Scientist: The target is Spt5, a transcription elongation factor that associates with RNA polymerase; the chain used here may be only one domain of it.
Target sequence: MIYSVKTIIGRENVVIEAIANKAKVTSLPIKAIVHPEEIKGYIFVEAELKDVEAAIRDIPHARGIIRTPLPVEELKKFLKPKEIEIKLADGDIIEVIGGPFKGEKGKVKKFVKEKNEVTIELIEVTVPIPVTVNAGLVKVIDAIKKEE
Starting minibinder, 93 residues: GKKYTKAEMDKIVKDLYLEASKALAKMAIASYAEGLKIRKSMLRKLREGMRDLEDYAEYADPDEVTYEEIKLYFNTLDALIAAVKNLPLNKNN

Co-folded model of the target and the binder:
Amino acid sequence: MIYSVKTIIGRENVVIEAIANKAKVTSLPIKAIVHPEEIKGYIFVEAELKDVEAAIRDIPHARGIIRTPLPVEELKKFLKPKEIEIKLADGDIIEVIGGPFKGEKGKVKKFVKEKNEVTIELIEVTVPIPVTVNAGLVKVIDAIKKEE
Amino acid sequence: GKKYTKAEMDKIVKDLYLEASKALAKMAIASYAEGLKIRKSMLRKLREGMRDLEDYAEYADPDEVTYEEIKLYFNTLDALIAAVKNLPLNKNN
């Protein structure tokens, strides 16, 4: 059966990792754990209810379980791949257009197209610390690659 | 707990970034003992900021802050903690 586990918004993958590690160490029979990229505040766990309850106990950021099973066909609707149109290259200069660094300039260090995520280093800081941001929160202001 | 606006959370995360960036610079040139002290102080602030962010995210208004912005807050604090925790310190010679 598949059960929905509520999490703190933004910590879904941290909860997945914590559950997976606990299940491995304690031999809990968890068949699968998934977080569809677009679903905020929930992850989906395939196991028996009692095993899901044991797995989330004392896990930070896990907030509860929906005890009614989710039909697998409903979960499949959330797993549809998205097409990504944004192109970013290592070394591109970007401006952050949202979040705490809005208006700051950065250099692209890594782009993960499948997740629409870019790792950037802010330019005007004492020691740049790479941060990963959704590519929709940046705009290119100086591209390295030739437009052709 | 305390309720933060988006503008307040933006400031908290940006200030922590700038402070951690300066702490890394200081740790890089400090003695081993001084570096440990800076690391301990900075990690305490970052972990307190993480707790504040967790409270904020729990009650966040979707009309005020986007999912991608919340993920950016968390990604930032995670990166800051890792950077401060893992910077090699100067050994006494």
């Amino acid at each position: 059966m598949i059960y929905s586990v509520k999490t703190i918004i933004g910590r879904e993958n941290v909860v997945i990792e914590a559950i997976a590690n606990k299940a491995k160490v304690t031999s809990l029979p968890i068949k699968a754990i998934v977080h569809p990229e677009e679903i905020k505040g929930y992850i989906f766990v395939e196991a028996e209810l009692k095993d899901v309850e044991a797995a989330i106990r004392d896990i930070p950021h896990a907030r509860g379980i929906i005890r009614t099973p989710l039909p697998v066909e409903e979960l499949k609707k959330f797993l549809k791949p998205k097409e990504i149109e944004i192109k970013l290259a290592d070394g591109d200069i970007i401006e952050v257009i949202g979040g705490p660094f809005k208006g700051e300039k950065g250099k692209v260090k890594k782009f993960v197209k499948e997740k629409n995520e870019v790792t950037i280093e802010l330019i005007e800081v004492t020691v740049p610390i790479p941060v990963t941001v959704n590519a929709g929160l940046v705009k290119v202001i100086d591209a390295i690659k030739k437009e052709e | 707990g305390k309720k933060y606006t988006k503008a307040e959370m933006d400031k908290i995360v940006k200030d922590l970034y700038l402070e951690a960036s300066k702490a890394l610079a200081k740790m890089a040139i400090a003695s081993y003992a001084e570096g440990l002290k800076i690391r301990k102080s900075m990690l305490r602030k970052l972990r307190e900021g993480m707790r504040d962010l967790e409270d904020y995210a729990e009650y966040a208004d979707p009309d005020e802050v986007t999912y991608e912005e919340i993920k950016l807050y968390f990604n930032t604090l995670d990166a800051l903690i890792a950077a401060v925790k893992n910077l090699p310190l100067n050994k006494n010679n």
Where does the binder sit?

Colleague: On a mostly nonpolar patch of the target: strand residues Val131 to Asn134, the loop from Val125 to Pro130, and the loop around Gly99, Pro100 and Phe101. Charged and polar residues, including Arg11, His61, Arg63 and Glu104, lie around it. Binder helices 1 and 3 make most of the contacts, and helix 2 reaches His61 and Arg63. Structures and outcomes alike are computed, so each result is a predicted change in binding, not a measurement.

Scientist: The starting design is the first baseline. Does it bind better with Ala33Ser, Arg44Ala, Tyr59Thr and Glu68Asp?

Colleague: No, predicted binding is about the same, so the baseline stays. The three helix 2 positions, 33, 44 and 59, have no steady target contact before or after. On helix 3, Glu68 hydrogen-bonds to target Asn134; Asp68 loses that bond but still touches Asn134 and adds Leu137. The acid is kept, which probably explains the small effect.

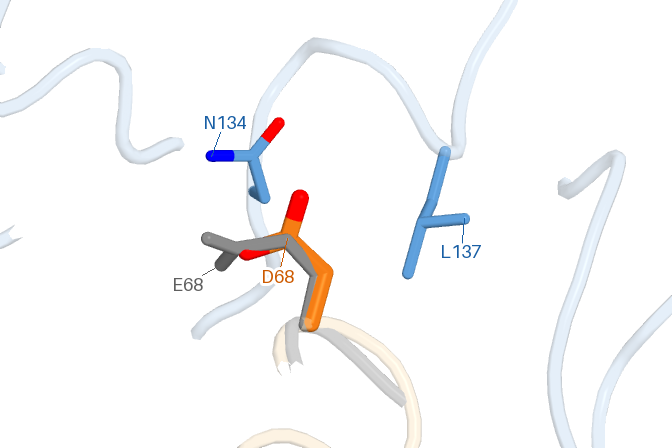
Glu68Asp in close-up, old side chain gray, new one orange, with target Asn134 and Leu137 in blue. Only one of the repeated predictions is pictured each time, with dashes for its possible hydrogen bonds; the text goes by what most predictions agree on, which may be fewer bonds.

Scientist: Is the mutant with Asp10Ser, Val13Asp, Lys14Ser and Glu58Asp worth pursuing for binding?

Colleague: No, it is predicted to bind far worse, and the baseline stays. In the baseline, Asp10 and Val13 on helix 1 touch target Pro100, Lys14 pairs with Glu104 and lies on Phe101, and Glu58 on helix 2 pairs with Arg63. The model can't place the mutant reliably, so its new contacts are unknown. Losing the lysine's charge opposite Glu104 likely hurts, but the four swaps can't be separated.

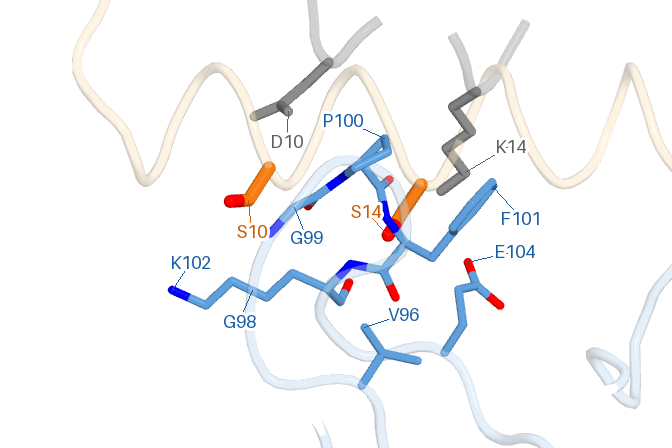
Lys14Ser and Asp10Ser laid onto the earlier design's pose, near target Val96, Gly98, Gly99, Pro100, Phe101, Lys102 and Glu104.

Scientist: Suppose Asp10Tyr and Lys71His are present. Does this become a poorer binder?

Colleague: Yes, a poorer one by prediction, so neither swap is kept. Tyr10 still meets target Pro100 and adds Gly99. Residue 71, on helix 3, makes only marginal contact either way. Elsewhere, binder Tyr67 loses Ile9 and its hydrogen bond to Glu12, and Glu69 loses its bond to the Gly99 backbone. The added aromatic contact probably doesn't repay those losses.

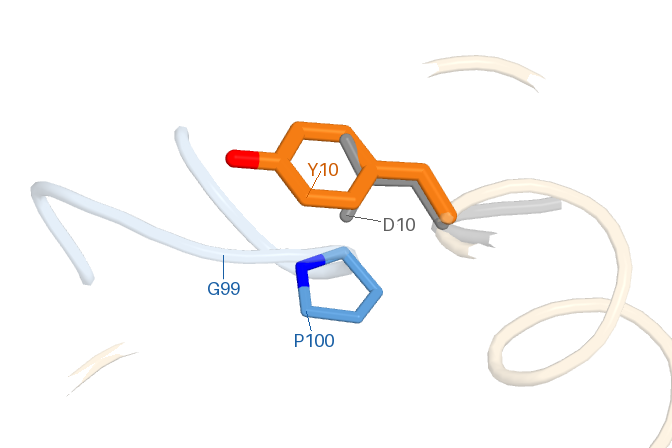
Asp10Tyr beside target Gly99 and Pro100.

Scientist: Does the baseline bind better with Glu68Pro and Lys85Glu?

Colleague: No, about the same is expected, and the baseline stays. Pro68 gives up the hydrogen bond to target Asn134 but touches both Asn134 and Leu137. Position 85, further along helix 3, has no steady contact with either charge. With the nonpolar contact at 68 kept, the lost bond seems to cost little.

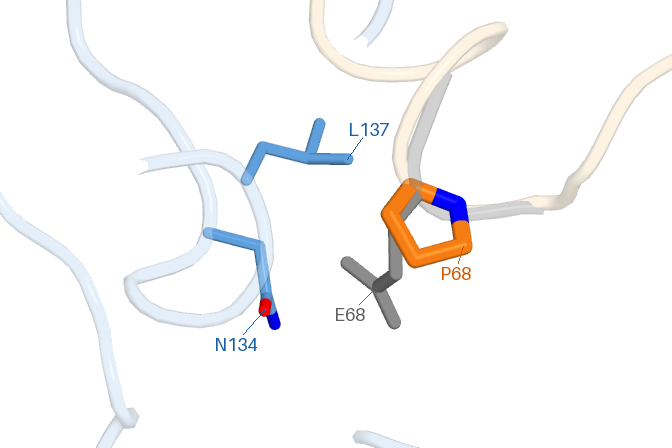
Glu68Pro beside target Asn134 and Leu137.

Scientist: Is the mutant with Lys22Arg, Glu48Gln, Tyr67Asp and Glu68Ala worth pursuing?

Colleague: Yes, it is predicted to bind better, and all four swaps carry forward into a new baseline. Residue 22, on helix 1, only grazes target Thr126 as lysine or arginine, and 48 on helix 2 touches nothing. On helix 3, Tyr67 gives up Ile9, Lys40 and Glu12, and Asp67 has no steady contact. Ala68 rests on Asn134 and Leu137 without the old hydrogen bond. The contacts don't explain the gain, and no swap can be credited alone.

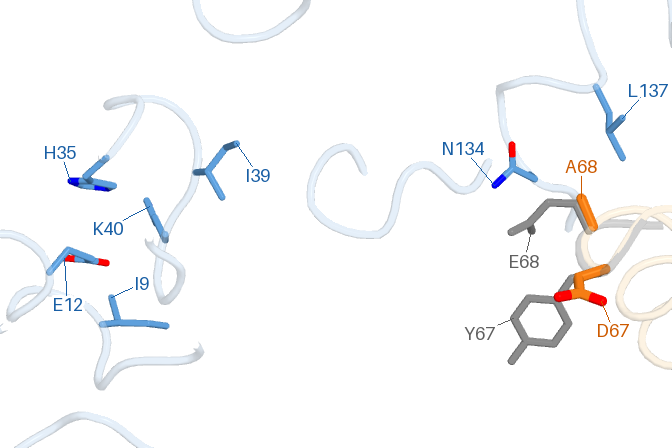
Tyr67Asp and Glu68Ala near target Ile9, Glu12, His35, Ile39, Lys40, Asn134 and Leu137.

Scientist: Suppose Asp10Asn, Lys71Arg, Leu80Glu and Ala83Leu are added. Is the binder poorer?

Colleague: Yes, a poorer one is predicted, and the baseline stays. Asn10 keeps target Pro100, and both Glu80 and Leu83 still touch Ile129. Arg71, though still positive, loses the salt bridge Lys71 makes with Glu117. Glu69 also loses Gly99. A charged Glu80 against nonpolar Ile129 is a likely part of the cost.

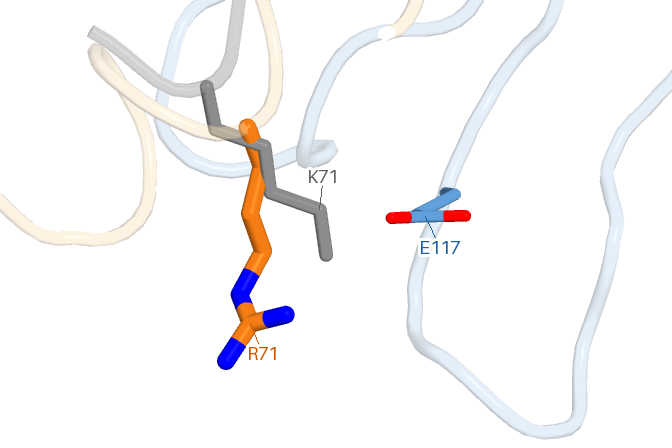
Lys71Arg near target Glu117.

Scientist: Does it bind better with Lys6Arg and Ala83Leu?

Colleague: No, worse, according to the prediction, so the baseline stays. Arg6, near the start of helix 1, merely grazes target Gly99, where Lys6 has no steady contact. Leu83, late in helix 3, touches Ile129 just as Ala83 does. The contacts don't explain the drop.

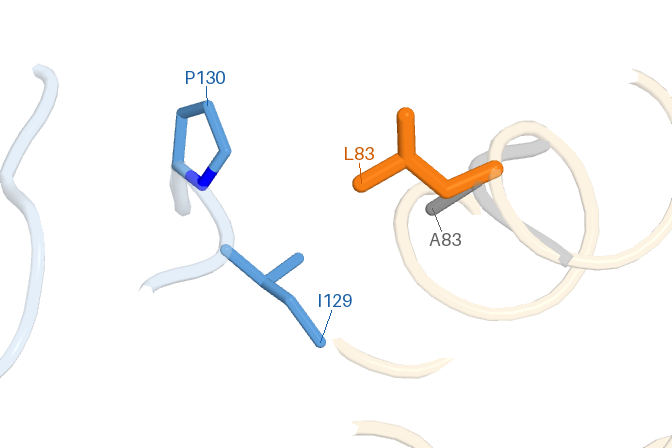
Ala83Leu near target Ile129 and Pro130, with the old binder laid onto the new pose.

Scientist: Is the mutant with Ala7Glu, Tyr17Leu, Leu18Lys and Leu72Phe worth pursuing?

Colleague: No, its predicted binding is worse, and the baseline stays. Position 7 touches nothing either way, and Lys18 loses a slight contact with target Val125. Leu17 keeps Phe101, Leu122 and Val125 but loses Ile129, Val131 and the hydrogen bond to the Ile129 backbone. Phe72 keeps Pro100 and Val133 and adds Val96, Phe101, Val131 and Leu137. Leucine has no hydroxyl to replace tyrosine's, a probable reason for the drop despite phenylalanine's wider contact.

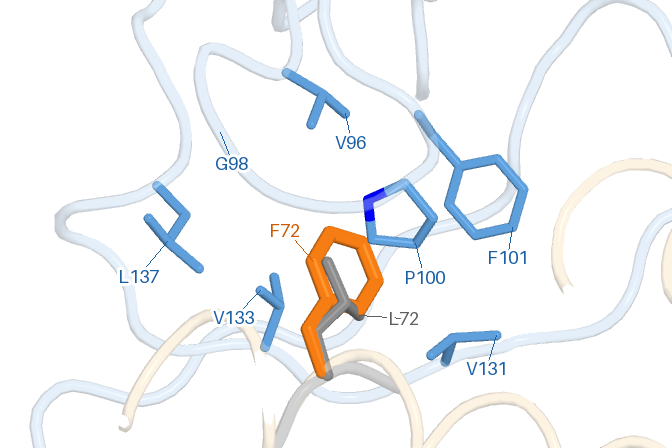
Leu72Phe among target Val96, Gly98, Pro100, Phe101, Val131, Val133 and Leu137, with the old binder laid onto the new pose.

Scientist: Suppose Val13Ile, Arg22Glu, Leu36Lys and Pro88Lys are present. Is it a poorer binder?

Colleague: Yes, a far poorer one is predicted, and the baseline stays. Val13 meets target Pro100, Arg22 grazes Thr126, and Leu36 and Pro88 have no steady contact. The mutant has no dependable modelled placement, so the contacts can't say which swap does the damage.

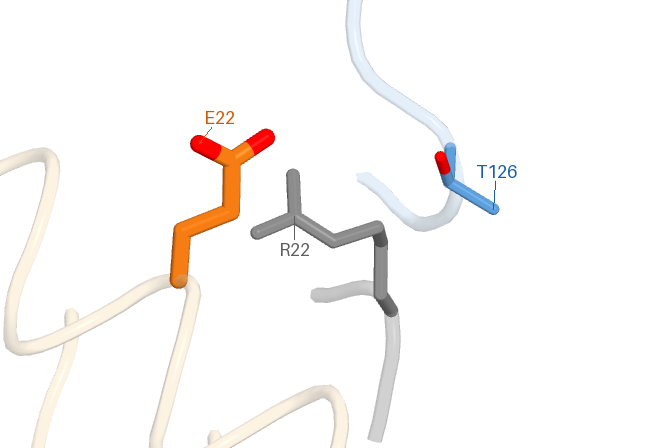
Arg22Glu laid onto the earlier design's pose, near target Thr126.

Scientist: Does it bind better with Ile29Lys and Met42Leu?

Colleague: Yes, better binding is predicted, and both swaps carry forward into the new baseline. Neither position, 29 on helix 1 or 42 on helix 2, has steady target contact before or after. Ala83 even loses its firm hold on target Ile129. The contacts don't explain the gain; an effect on the binder itself is possible, but unproven.

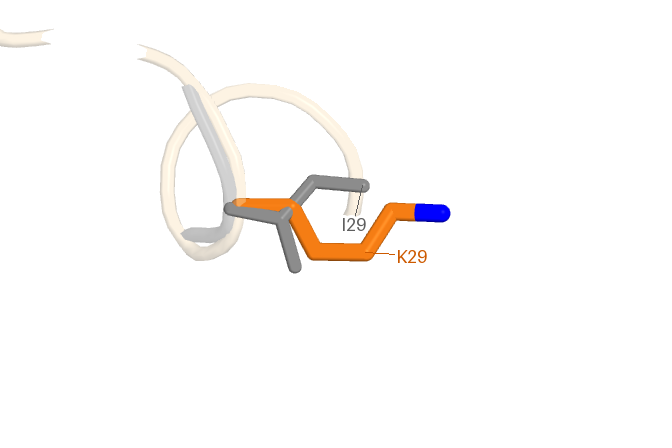
Ile29Lys, with the old binder laid onto the new pose and no target residue close enough to draw.

Scientist: Is the mutant with Ser21Thr, Arg22Gln, Ala68Leu and Ile70Trp worth pursuing?

Colleague: No, it is predicted to bind worse, and the baseline stays. Ser21 hydrogen-bonds to the backbone of target Thr126 and Val127; Thr21 loses both bonds and touches Val125, Val127 and Ile129 instead. Gln22 loses the slight Thr126 contact. Leu68 adds Gly136 to Asn134 and Leu137, and Trp70 stays on Ile9. Losing the serine's polar contacts probably outweighs the added bulk.

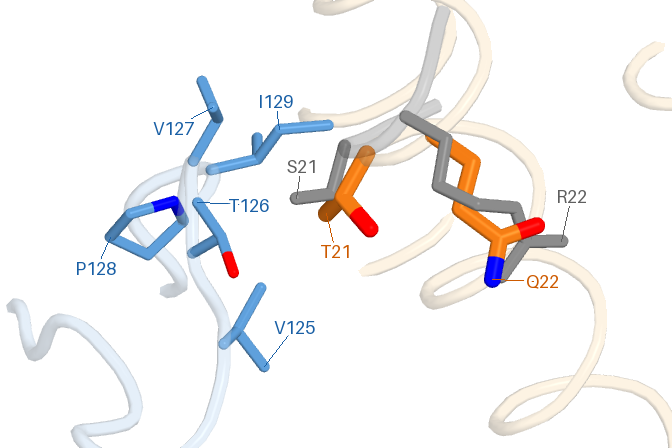
Ser21Thr and Arg22Gln near target Val125, Thr126, Val127, Pro128 and Ile129.

Scientist: Suppose Lys14Val, Tyr17Leu, Leu24Asn and Glu69Met are present. Is the binder poorer?

Colleague: Yes, far poorer in the prediction, so the baseline stays. Before the swaps, Lys14 pairs with target Glu104, Tyr17 covers nonpolar residues and bonds to the Ile129 backbone, Leu24 lies on Val127 and Ile129, and Glu69 bonds to the Gly99 backbone. The mutant's pose is too uncertain to read. Valine can't replace lysine's charge, one likely cost among several.

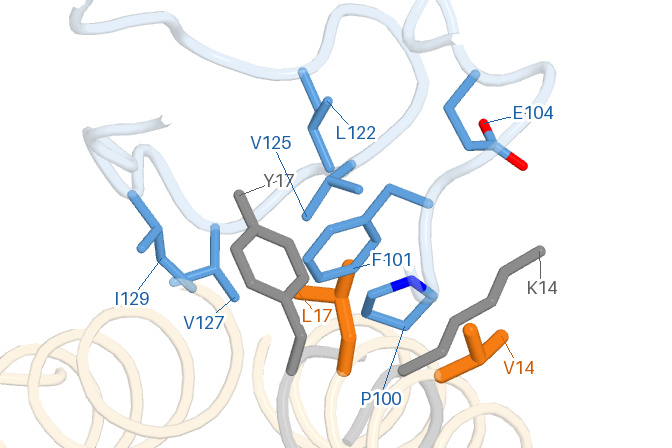
Tyr17Leu and Lys14Val near target Pro100, Phe101, Glu104, Leu122, Val125, Val127 and Ile129.

Scientist: Does it bind better with Glu54Tyr, Glu58Ser, Lys71Asn and Ala79Phe?

Colleague: No, far worse is predicted, and the baseline stays. Tyr54 loses Ile8 and the hydrogen bond to target His61, which it now only grazes. Ser58 drops the salt bridge to Arg63. Asn71 gains Ile9, and Phe79 gains firm contact with Pro130, Val131 and Thr132. Removing the negative charge opposite Arg63 probably matters more than these gains.

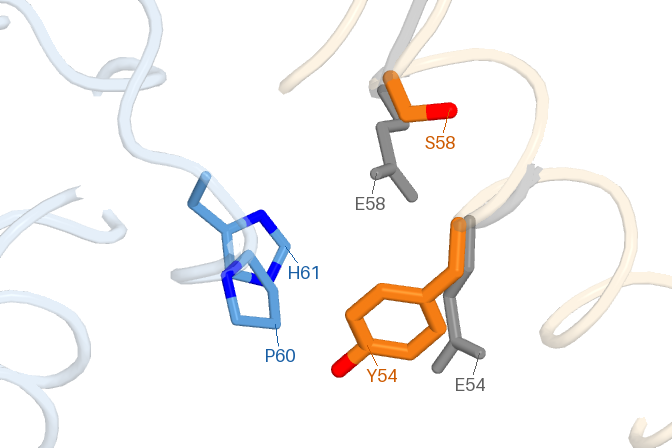
Glu54Tyr and Glu58Ser near target Pro60 and His61, with the old binder laid onto the new pose.

Scientist: Is the mutant with Arg22Lys, Asp67Tyr, Ala68Glu and Leu72Phe worth pursuing?

Colleague: No, the model expects worse binding, and the baseline stays. Lys22 still grazes target Thr126. Tyr67 extends Asp67's contact with Lys40 to Ile9, Glu12 and His35. Glu68 keeps Asn134 and Leu137, and Phe72 again spreads across more nonpolar residues. Phe74 loses Ile8, but that alone hardly accounts for the result. More contact isn't better binding here.

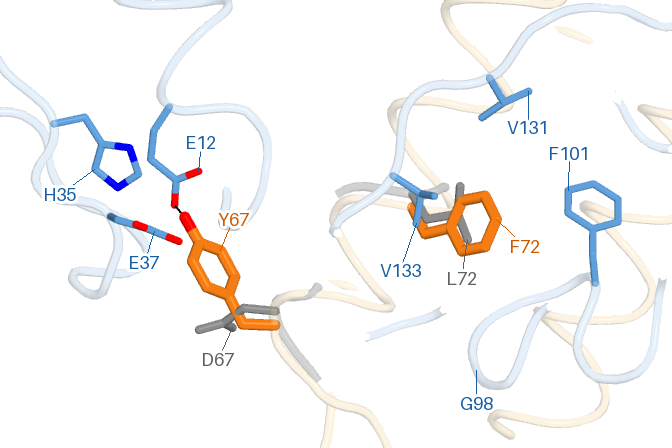
Leu72Phe and Asp67Tyr near target Glu12, His35, Glu37, Gly98, Phe101, Val131 and Val133.

Scientist: Suppose Ala25Leu, Asn75Ala, Ala79Lys and Ala83Glu are present. Is it a poorer binder?

Colleague: Yes, a far poorer one is predicted, and the baseline stays. Leu25 gains firm contact with target Val127, and Lys79 with Ile129 and Pro130; Glu83 only grazes Ile129, as Ala83 does. Ala75 loses Asn75's hydrogen bond to the Thr132 backbone. Alanine's side chain can't form that bond, a probable part of the loss.

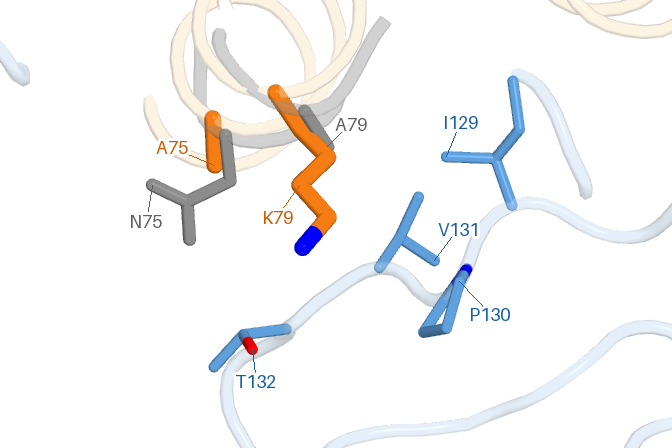
Ala79Lys and Asn75Ala near target Ile129, Pro130, Val131 and Thr132.

Scientist: Does it bind better with Leu18Asp and Ala79Pro?

Colleague: No, worse, by prediction, and the baseline stays. Asp18 grazes target Val125 as Leu18 does, while Pro79 keeps slight contact with Ile129 and Pro130 but loses Val131. Glu69 also loses its packing on Gly99, and Phe74 loses Ile8. A charge beside nonpolar Val125 may contribute.

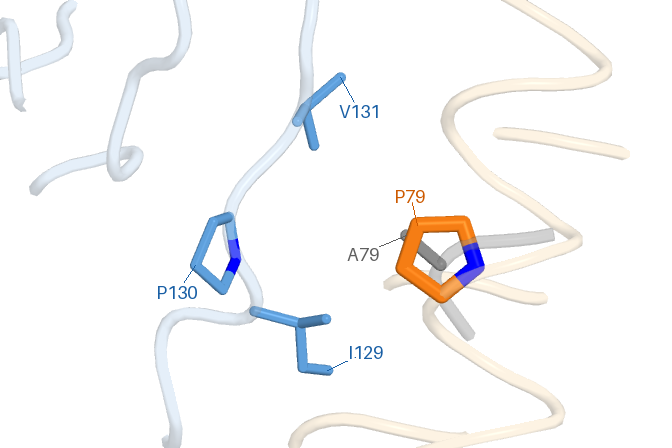
Ala79Pro near target Ile129, Pro130 and Val131.

Scientist: Is the mutant with Ser21Tyr and Asn75Val worth pursuing?

Colleague: No, it is predicted to bind far worse, and the baseline stays. Tyr21 touches target Val125, Val127 and Ile129 and keeps the bond to the Thr126 backbone, but loses the one to Val127. Val75 has no steady contact, and its nonpolar side chain can't replace asparagine's bond to Thr132, a likely cost.

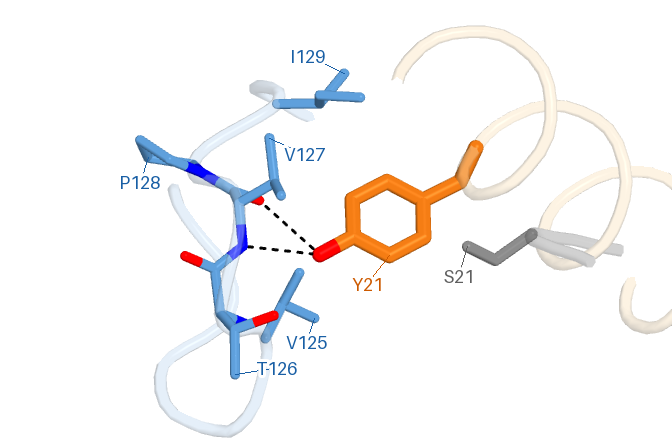
Ser21Tyr near target Val125, Thr126, Val127, Pro128 and Ile129.

Scientist: Which design ends up best?

Colleague: The baseline carrying Lys22Arg, Ile29Lys, Met42Leu, Glu48Gln, Tyr67Asp and Glu68Ala. It is predicted to bind far better than the starting design.
Final design: GKKYTKAEMDKIVKDLYLEASRALAKMAKASYAEGLKIRKSLLRKLRQGMRDLEDYAEYADPDEVTDAEIKLYFNTLDALIAAVKNLPLNKNN

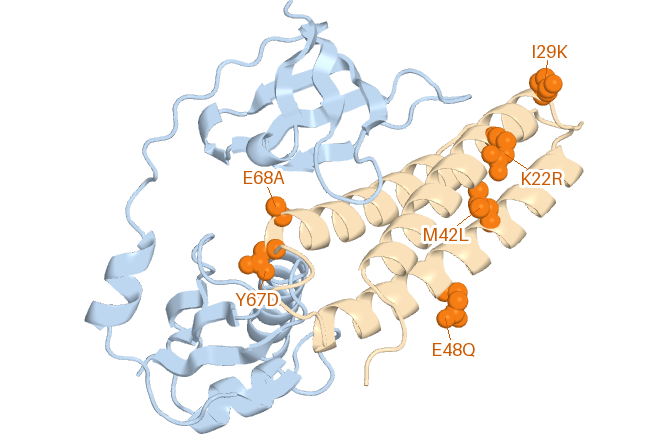
The whole final complex, target pale blue and binder pale orange, with side chains that differ from the start as orange spheres.

Scientist: So what does this target want from a binder?

Colleague: The predictions favor keeping helix 1's mix: Val13 on target Pro100, Lys14 opposite Glu104, Tyr17 and Leu24 over the nonpolar loop and strand, and small, polar Ser21 at the Thr126 and Val127 backbone. On helix 2, they favor acids at 54 and 58, facing His61 and Arg63. On helix 3, they favor Glu69 at Gly99, Leu72 on Pro100 and Val133, and Asn75 at the Thr132 backbone. Position 67 doesn't need a large aromatic, and 68 tolerates several small side chains.

Avoid dropping those charges and hydrogen bonds, or adding bulk just for contact: mutants with Phe72, Leu83 or Tyr21 all fare worse. Every mutant combines swaps, though, so these are leanings for each position, not isolated effects.